Designing a minibinder against a STAS domain

How does a small protein grip a surface that is both oily and charged? Our target, a STAS domain-containing protein from Actinomycetota, presents phenylalanines, valines and a leucine among acidic side chains and an arginine. Covering the nonpolar groups releases water, but burying a charge without a partner is costly.

Target sequence: MIEIATSPATTTLVITGDLDLAERDQFPEIAARVVGLRRQLLVIDMCAVTFMDSTGAAFLISLADSGRKRGGATVLRGTSDRDLFVLEVCGALDLFRIDRAHRCTDEFPLQGSTS

Starting binder, 94 residues: SESPSDFELAAIVLGVDEEKNEVIIILGFMSPKGRKVLLPIAVPADEEGRKRIMELKEKAREIAKSDKPVEEMLKAIEELGFDSAEELLEKLRN

Modelled complex:
């Protein structure tokens, strides 16, 4: 599940569950929405990600590359060592700013932008 | 020291080597202490090679969620006819 929240400067993607080939069908729509929002900062919240493969990593890489081309930055937060390892093997870890200070909460973003 | 059975299957990455005309899968293993081991498996990029690599990828995805990922990965490598099982064990032991 991928939820989008916005503020004037930031798009936040909150990803819950697997980020892999099986979830691929929703990726083009999400990418188009992120591009259309044109925020300077993209924050990708991975606190609730349970698994990521190279297909999921390619999706994150495409978002970061798209943002970079518009002068924006992409921040990953709530990453596990496993998620960072996948990005490292893909040769793409340096496309992201890693927010190691973020503490994942027990709250789910079920309310999206309203919470 | 860490035994091979302590590792998890943490990364599954597909690639292509266009100069060698090969498809590649890189299996990344991580121990509880943070040791990282990579097992690349490359085959000719023909129809059969692509099929075998995709089959291994699908098995690896399920194995990564299992209780005994190294044991199951060794079996899958053998069952699909790859000869990489000994290489994996040697890498995990070091």

Every structure and outcome here is a model's prediction, untested by experiment.

At the start, the binder's three interface strands lie against a target helix bearing Arg82, Phe85, Glu88 and Val89, while its first helix reaches the target's Asp20 and Phe51. Each mutant is made from, and compared with, the best design so far, which we call the working design.

1. Is V13E+K36E expected to enhance affinity or reduce it? Result: It is expected to reduce it greatly. The binder's Val13 sits against the target's Ser54, Val89 and Cys90, and its Lys36 lies on the target's Phe85 while pairing with Glu88. The mutant cannot be placed reliably, plausibly because one new carboxylate meets a nonpolar patch and the other a like charge. We keep the starting design.

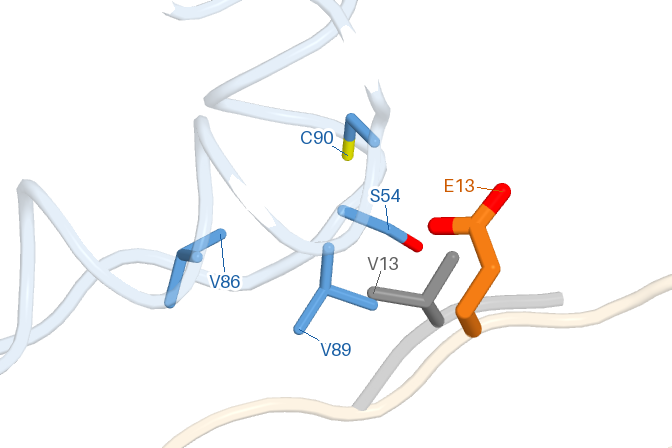
V13E beside target Ser54, Val86, Val89 and Cys90, with the old side chain gray, the new one orange and target residues blue. Dashes in these pictures mark polar contacts in a single prediction; a bond that most other predictions lack is treated as absent in the text.

2. How does K57Y affect recognition of the target? Result: Predicted recognition improves greatly. Lys57, in the binder's first helix, only grazes the target's Leu21 and Asp53. Tyrosine rests against both and hydrogen-bonds to Asp53, so a ring with a polar tip seems to suit this mixed surface. Binder Leu14 also gains a backbone hydrogen bond to target Ser54. This becomes the working design.

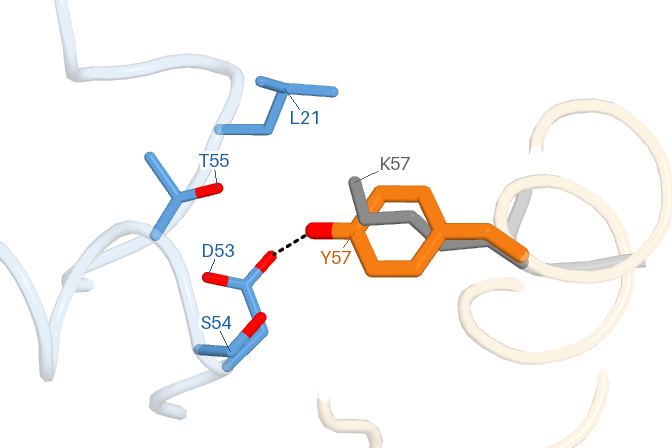
K57Y with target Leu21, Asp53, Ser54 and Thr55.

3. Would M30H+R61Q bind more weakly or more strongly? Result: Much more weakly, the model predicts. Binder Met30, on the second strand, touches target Asp81 and Phe85, while binder Arg61 forms salt bridges with target Asp20 and Asp53. No dependable arrangement emerges for the mutant. Losing either the flexible nonpolar chain or the positive charge could be responsible, and neither mutation is kept.

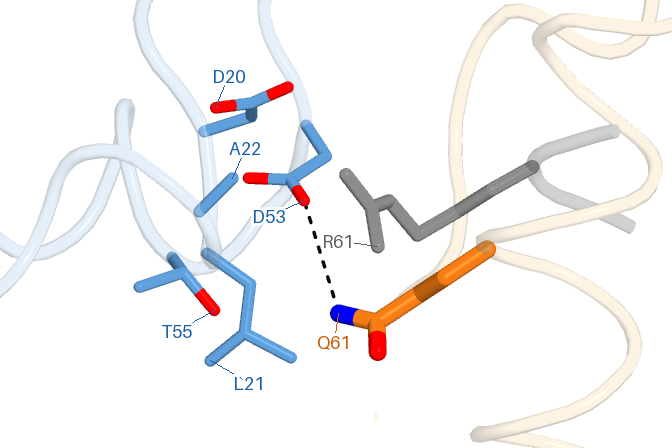
R61Q with target Asp20, Leu21 and Asp53.

4. What is the verdict on V13Y+G28F+L38Y+K65R? Result: Unfavorable, with far weaker predicted binding. Aromatic rings arrive where binder Val13 meets target Val89 and Cys90, and where binder Gly28 and Leu38 face target Phe85. Binder Lys65, paired with target Asp18, is replaced without a change of charge. Crowding may explain why the model finds no convincing fit, but we cannot single out a mutation.

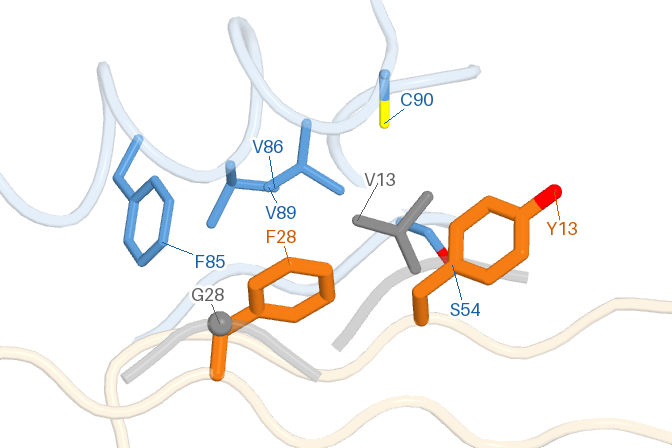
V13Y and G28F with target Ser54, Phe85, Val89 and Cys90.

5. Should we expect E58F+E62D to boost binding? Result: Yes, a large boost is predicted. In the binder's first helix, Glu58 only brushes target Leu21, and Glu62 has no lasting contact. Neither replacement touches the target steadily, so the contacts do not explain the gain. Both mutations enter the working design.

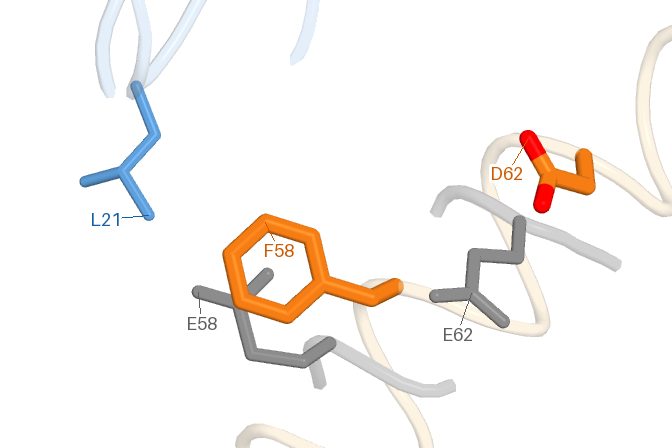
E58F and E62D with target Leu21.

6. Is A10D+I12H+V13S+K36I a good idea or a bad one for binding? Result: A bad one, as computed binding drops sharply. On the binder's first strand, Ala10 touches target Arg82 and Phe85, Ile12 covers target Phe51, and Val13 meets target Val89. All become more polar, and binder position 36 loses the charge that pairs with target Glu88. Any of these could account for the mutant's uncertain placement.

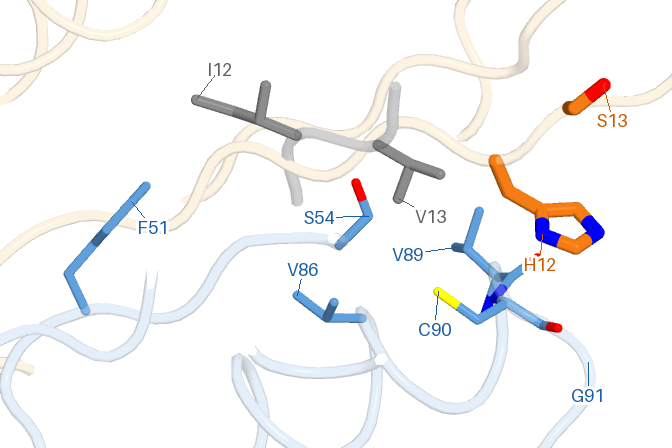
V13S and I12H, laid onto the working design's pose, with target Phe51, Ser54, Val89 and Cys90.

7. Is F29P+L38I+Y57N+A64E likely to raise affinity or lower it? Result: It is expected to lower it greatly. Binder Phe29 and Ala64 scarcely reach the target, whereas Leu38 leans on target Phe85 and Tyr57 engages target Leu21 and Asp53. The mutant has no well-defined binding mode. Losing the tyrosine may matter, as may putting proline, which lacks a backbone NH, into a strand.

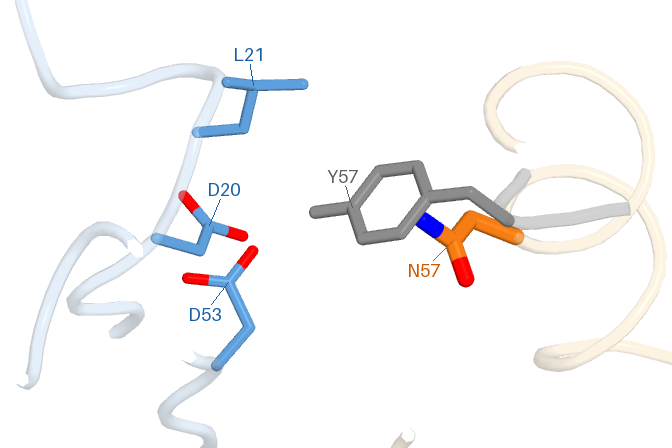
Y57N, laid onto the working design's pose, with target Asp20, Leu21 and Asp53.

8. What does L14H do to recognition? Result: Modelled recognition suffers badly. On the binder's first strand, His14 keeps the backbone hydrogen bond to target Ser54 and adds contact with target Leu21. Elsewhere, binder Glu8 loses its salt bridge to target Arg82. That loss may contribute, though it hardly explains so large a decline. An added contact is no guarantee of improvement.

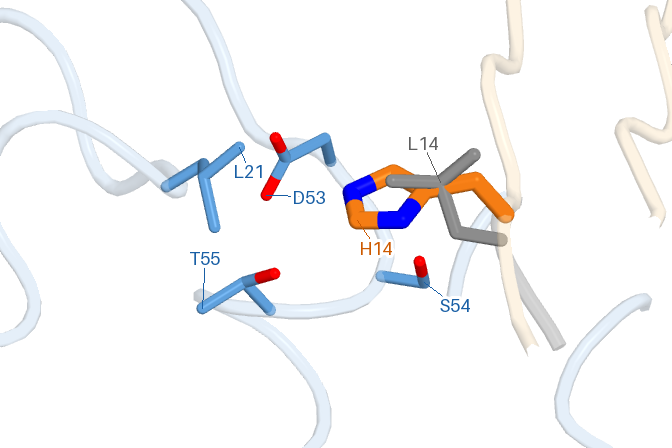
L14H with target Leu21, Asp53 and Ser54.

9. Would A11Y bind more weakly than the working design, or more strongly? Result: Far more weakly, by prediction. The methyl group of binder Ala11 tucks against target Phe85 and Val86. With tyrosine there, the model cannot settle on a complex, which suggests that the space is too tight for a large ring.

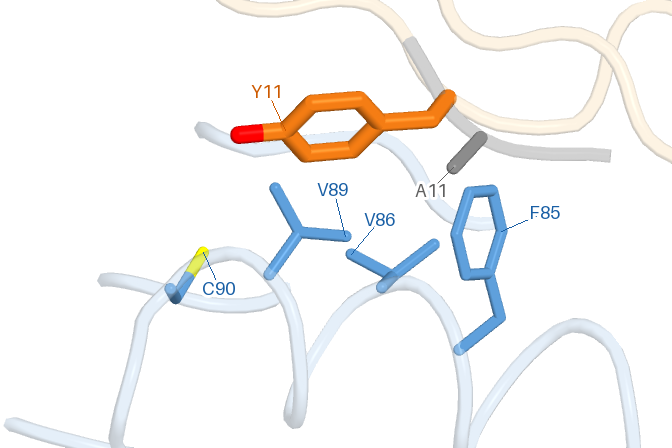
A11Y with target Phe85, Val86, Val89 and Cys90.

10. How should we judge L38E? Result: Unfavorably, since computed binding is much weaker. Leu38, on the binder's third strand, lies against target Phe85. Glutamate still touches that ring and reaches target Val89 too, but probably pays for holding a charge against nonpolar groups.

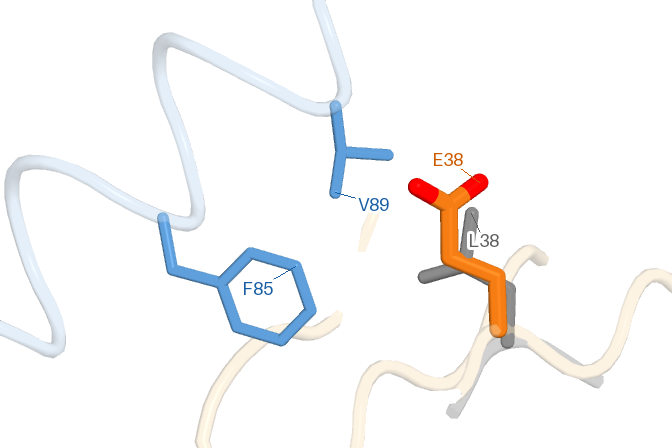
L38E with target Phe85 and Val89.

11. Should I12E strengthen binding? Result: No, expect a steep decline. Binder Ile12 covers target Phe51 and makes a backbone-to-backbone hydrogen bond with target Ser54. The mutant cannot be positioned with confidence. Glutamate has the same backbone groups, so the likely trouble is a carboxylate facing the aromatic ring.

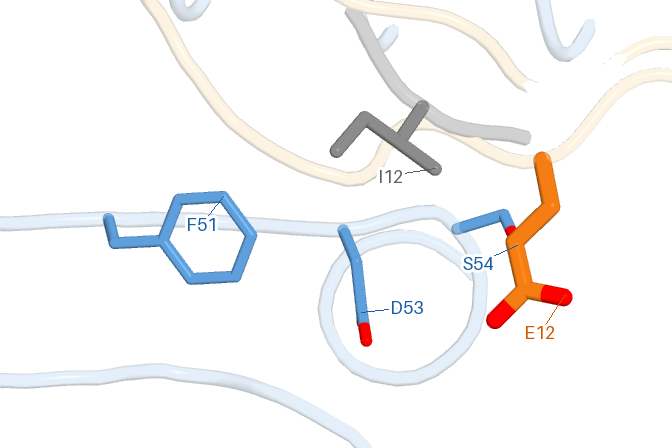
I12E with target Phe51, Asp53 and Ser54.

12. Now A10V+I12V+L14N+K36R: good idea or bad? Result: Bad, with a large fall in predicted binding. Binder Val10 and Arg36 retain their predecessors' contacts, and Asn14 adds a hydrogen bond to target Ser54. Binder Val12 keeps its backbone bond but loses target Phe51, which binder Ala64 now touches. The shorter side chain at position 12 is a suspect, but this mutant does not isolate it.

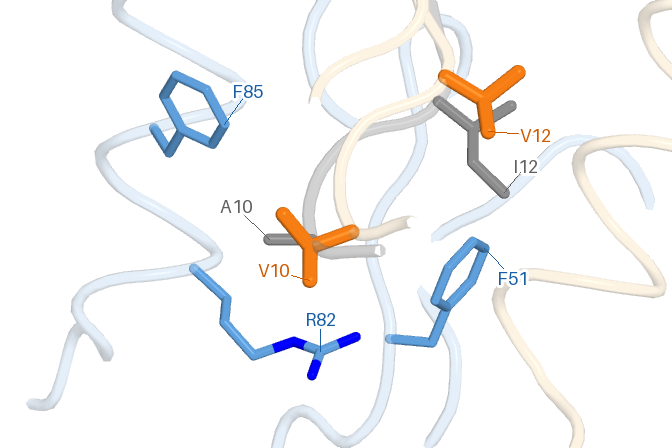
A10V and I12V with target Phe51, Arg82 and Phe85.

13. Do we expect A10I+I12M+L38P+R61Q to enhance affinity or reduce it? Result: A large reduction is expected. Binder Ala10 and Leu38 flank target Phe85, while binder Ile12 and Arg61 touch target Phe51, the arginine also pairing with target Asp20. The mutant yields no trustworthy complex. Altered packing, a proline in a strand and the lost charge are all possible causes.

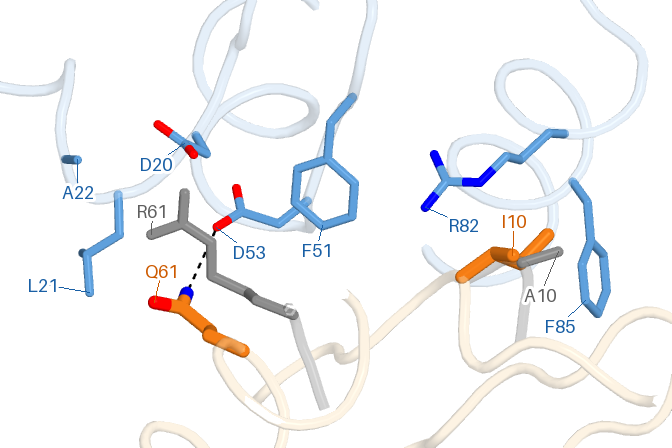
A10I and R61Q with target Asp20, Phe51, Arg82 and Phe85.

14. How well does the binder recognise the target after L38G? Result: Much less well, in the model. Binder Leu38 covers part of target Phe85, whereas glycine makes no sustained contact and may also loosen the strand. Together with L38E, this suggests that the position needs nonpolar bulk.

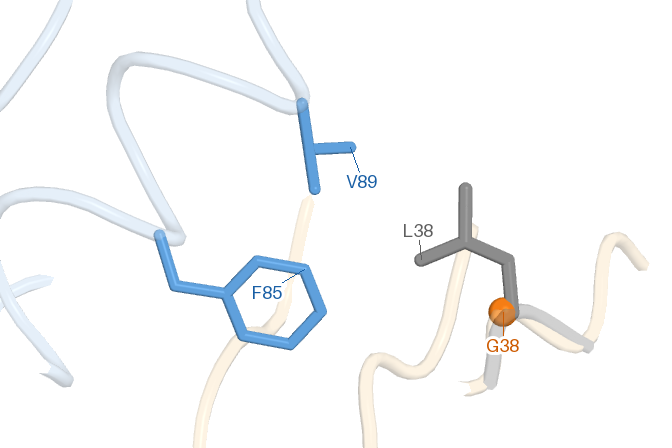
L38G with target Phe85 and Val89.

15. Would K36Y make binding weaker or stronger? Result: Much weaker, according to the prediction. Binder Lys36 lays its hydrocarbon stem on target Phe85 and offers its charge to target Glu88. Tyrosine cannot form that salt bridge and is broader, which may be why the mutant's position is unresolved.

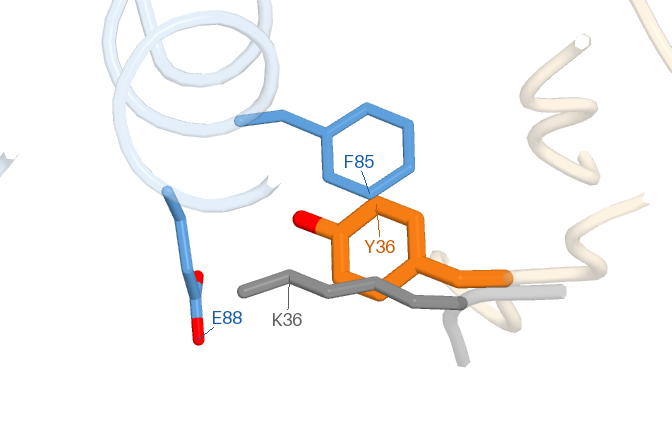
K36Y with target Phe85 and Glu88.

16. What is the binding verdict on A10L+F29P? Result: Unfavorable, with far weaker modelled binding. Binder Ala10 fits against target Arg82 and Phe85, and binder Phe29 only skims that ring. No clear binding geometry survives. Leucine may crowd the interface, or proline may distort the second strand.

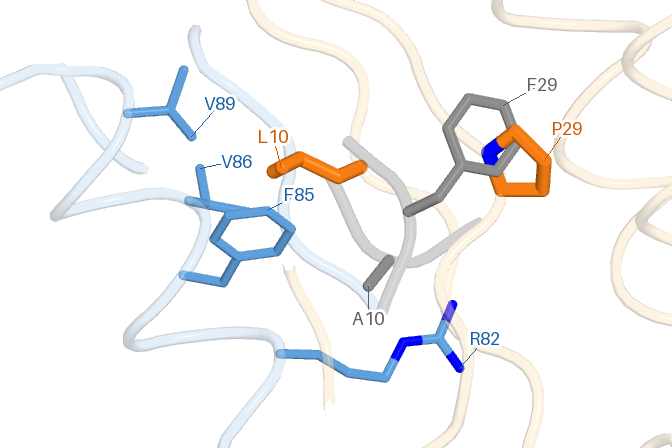
A10L and F29P, laid onto the working design's pose, with target Arg82, Phe85, Val86 and Val89.

17. Can we expect a boost from I12Y+M30V? Result: No, expect a large decline. Binder Ile12 meets target Phe51, and binder Met30 spans target Asp81 and Phe85. The mutant's placement is too doubtful to read contacts from, but tyrosine may be too large for the first site, or valine too short for the second.

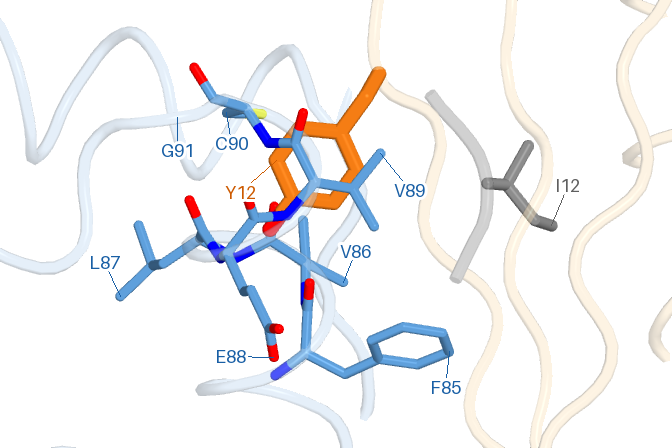
I12Y with target Phe85, Val86, Glu88 and Val89.

18. Is P40R+K51R+F58E+S84I a good idea or a bad one? Result: A good one, as predicted affinity rises. These positions, in the binder's third strand, first helix and a loop, have no persistent target contact before or after. Binder Asp67 gains a salt bridge to target Arg82, while binder Leu9 loses its backbone hydrogen bond to that residue. The benefit appears indirect and cannot be assigned to one mutation. All are kept, including the return to Glu58.

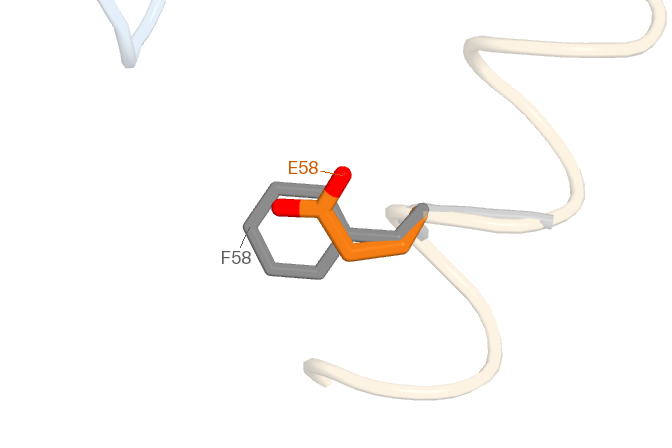
F58E, with no target residue near enough to be drawn.

This last mutant is the best design overall, predicted to bind far better than the start and with a confidently modelled interface. Its net mutations are P40R+K51R+K57Y+E62D+S84I.

Final sequence: SESPSDFELAAIVLGVDEEKNEVIIILGFMSPKGRKVLLRIAVPADEEGRRRIMELYEKARDIAKSDKPVEEMLKAIEELGFDIAEELLEKLRN

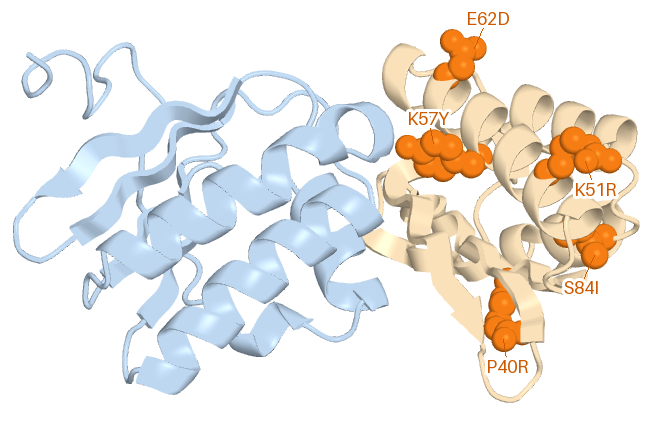
The final complex, with the target pale blue, the binder pale orange and side chains that differ from the start as orange spheres.

So what does this target want? The predictions favor a closely fitted nonpolar face on the binder: small Ala10 and Ala11 against target Phe85, Ile12 on target Phe51, Val13 and Ile26 on target Val89, and Met30 and Leu38 around target Phe85. The binder's backbone at positions 12 and 14 hydrogen-bonds to target Ser54.

Around that face, they favor matched polar groups. Binder Tyr57, the only gain traced to a single mutation, serves both Leu21 and Asp53 of the target. Positive binder residues answer the target's acids, Lys36 at Glu88, Arg61 at Asp18 and Asp20, and Lys65 at Asp18, while binder Glu8 and Asp67 pair with target Arg82.

The predictions argue against negative charge at binder positions 12 and 38, a large ring at 11, histidine at 14, tyrosine at 36 and glycine at 38. Prolines in the strands also look best avoided, although they appear only alongside other mutations.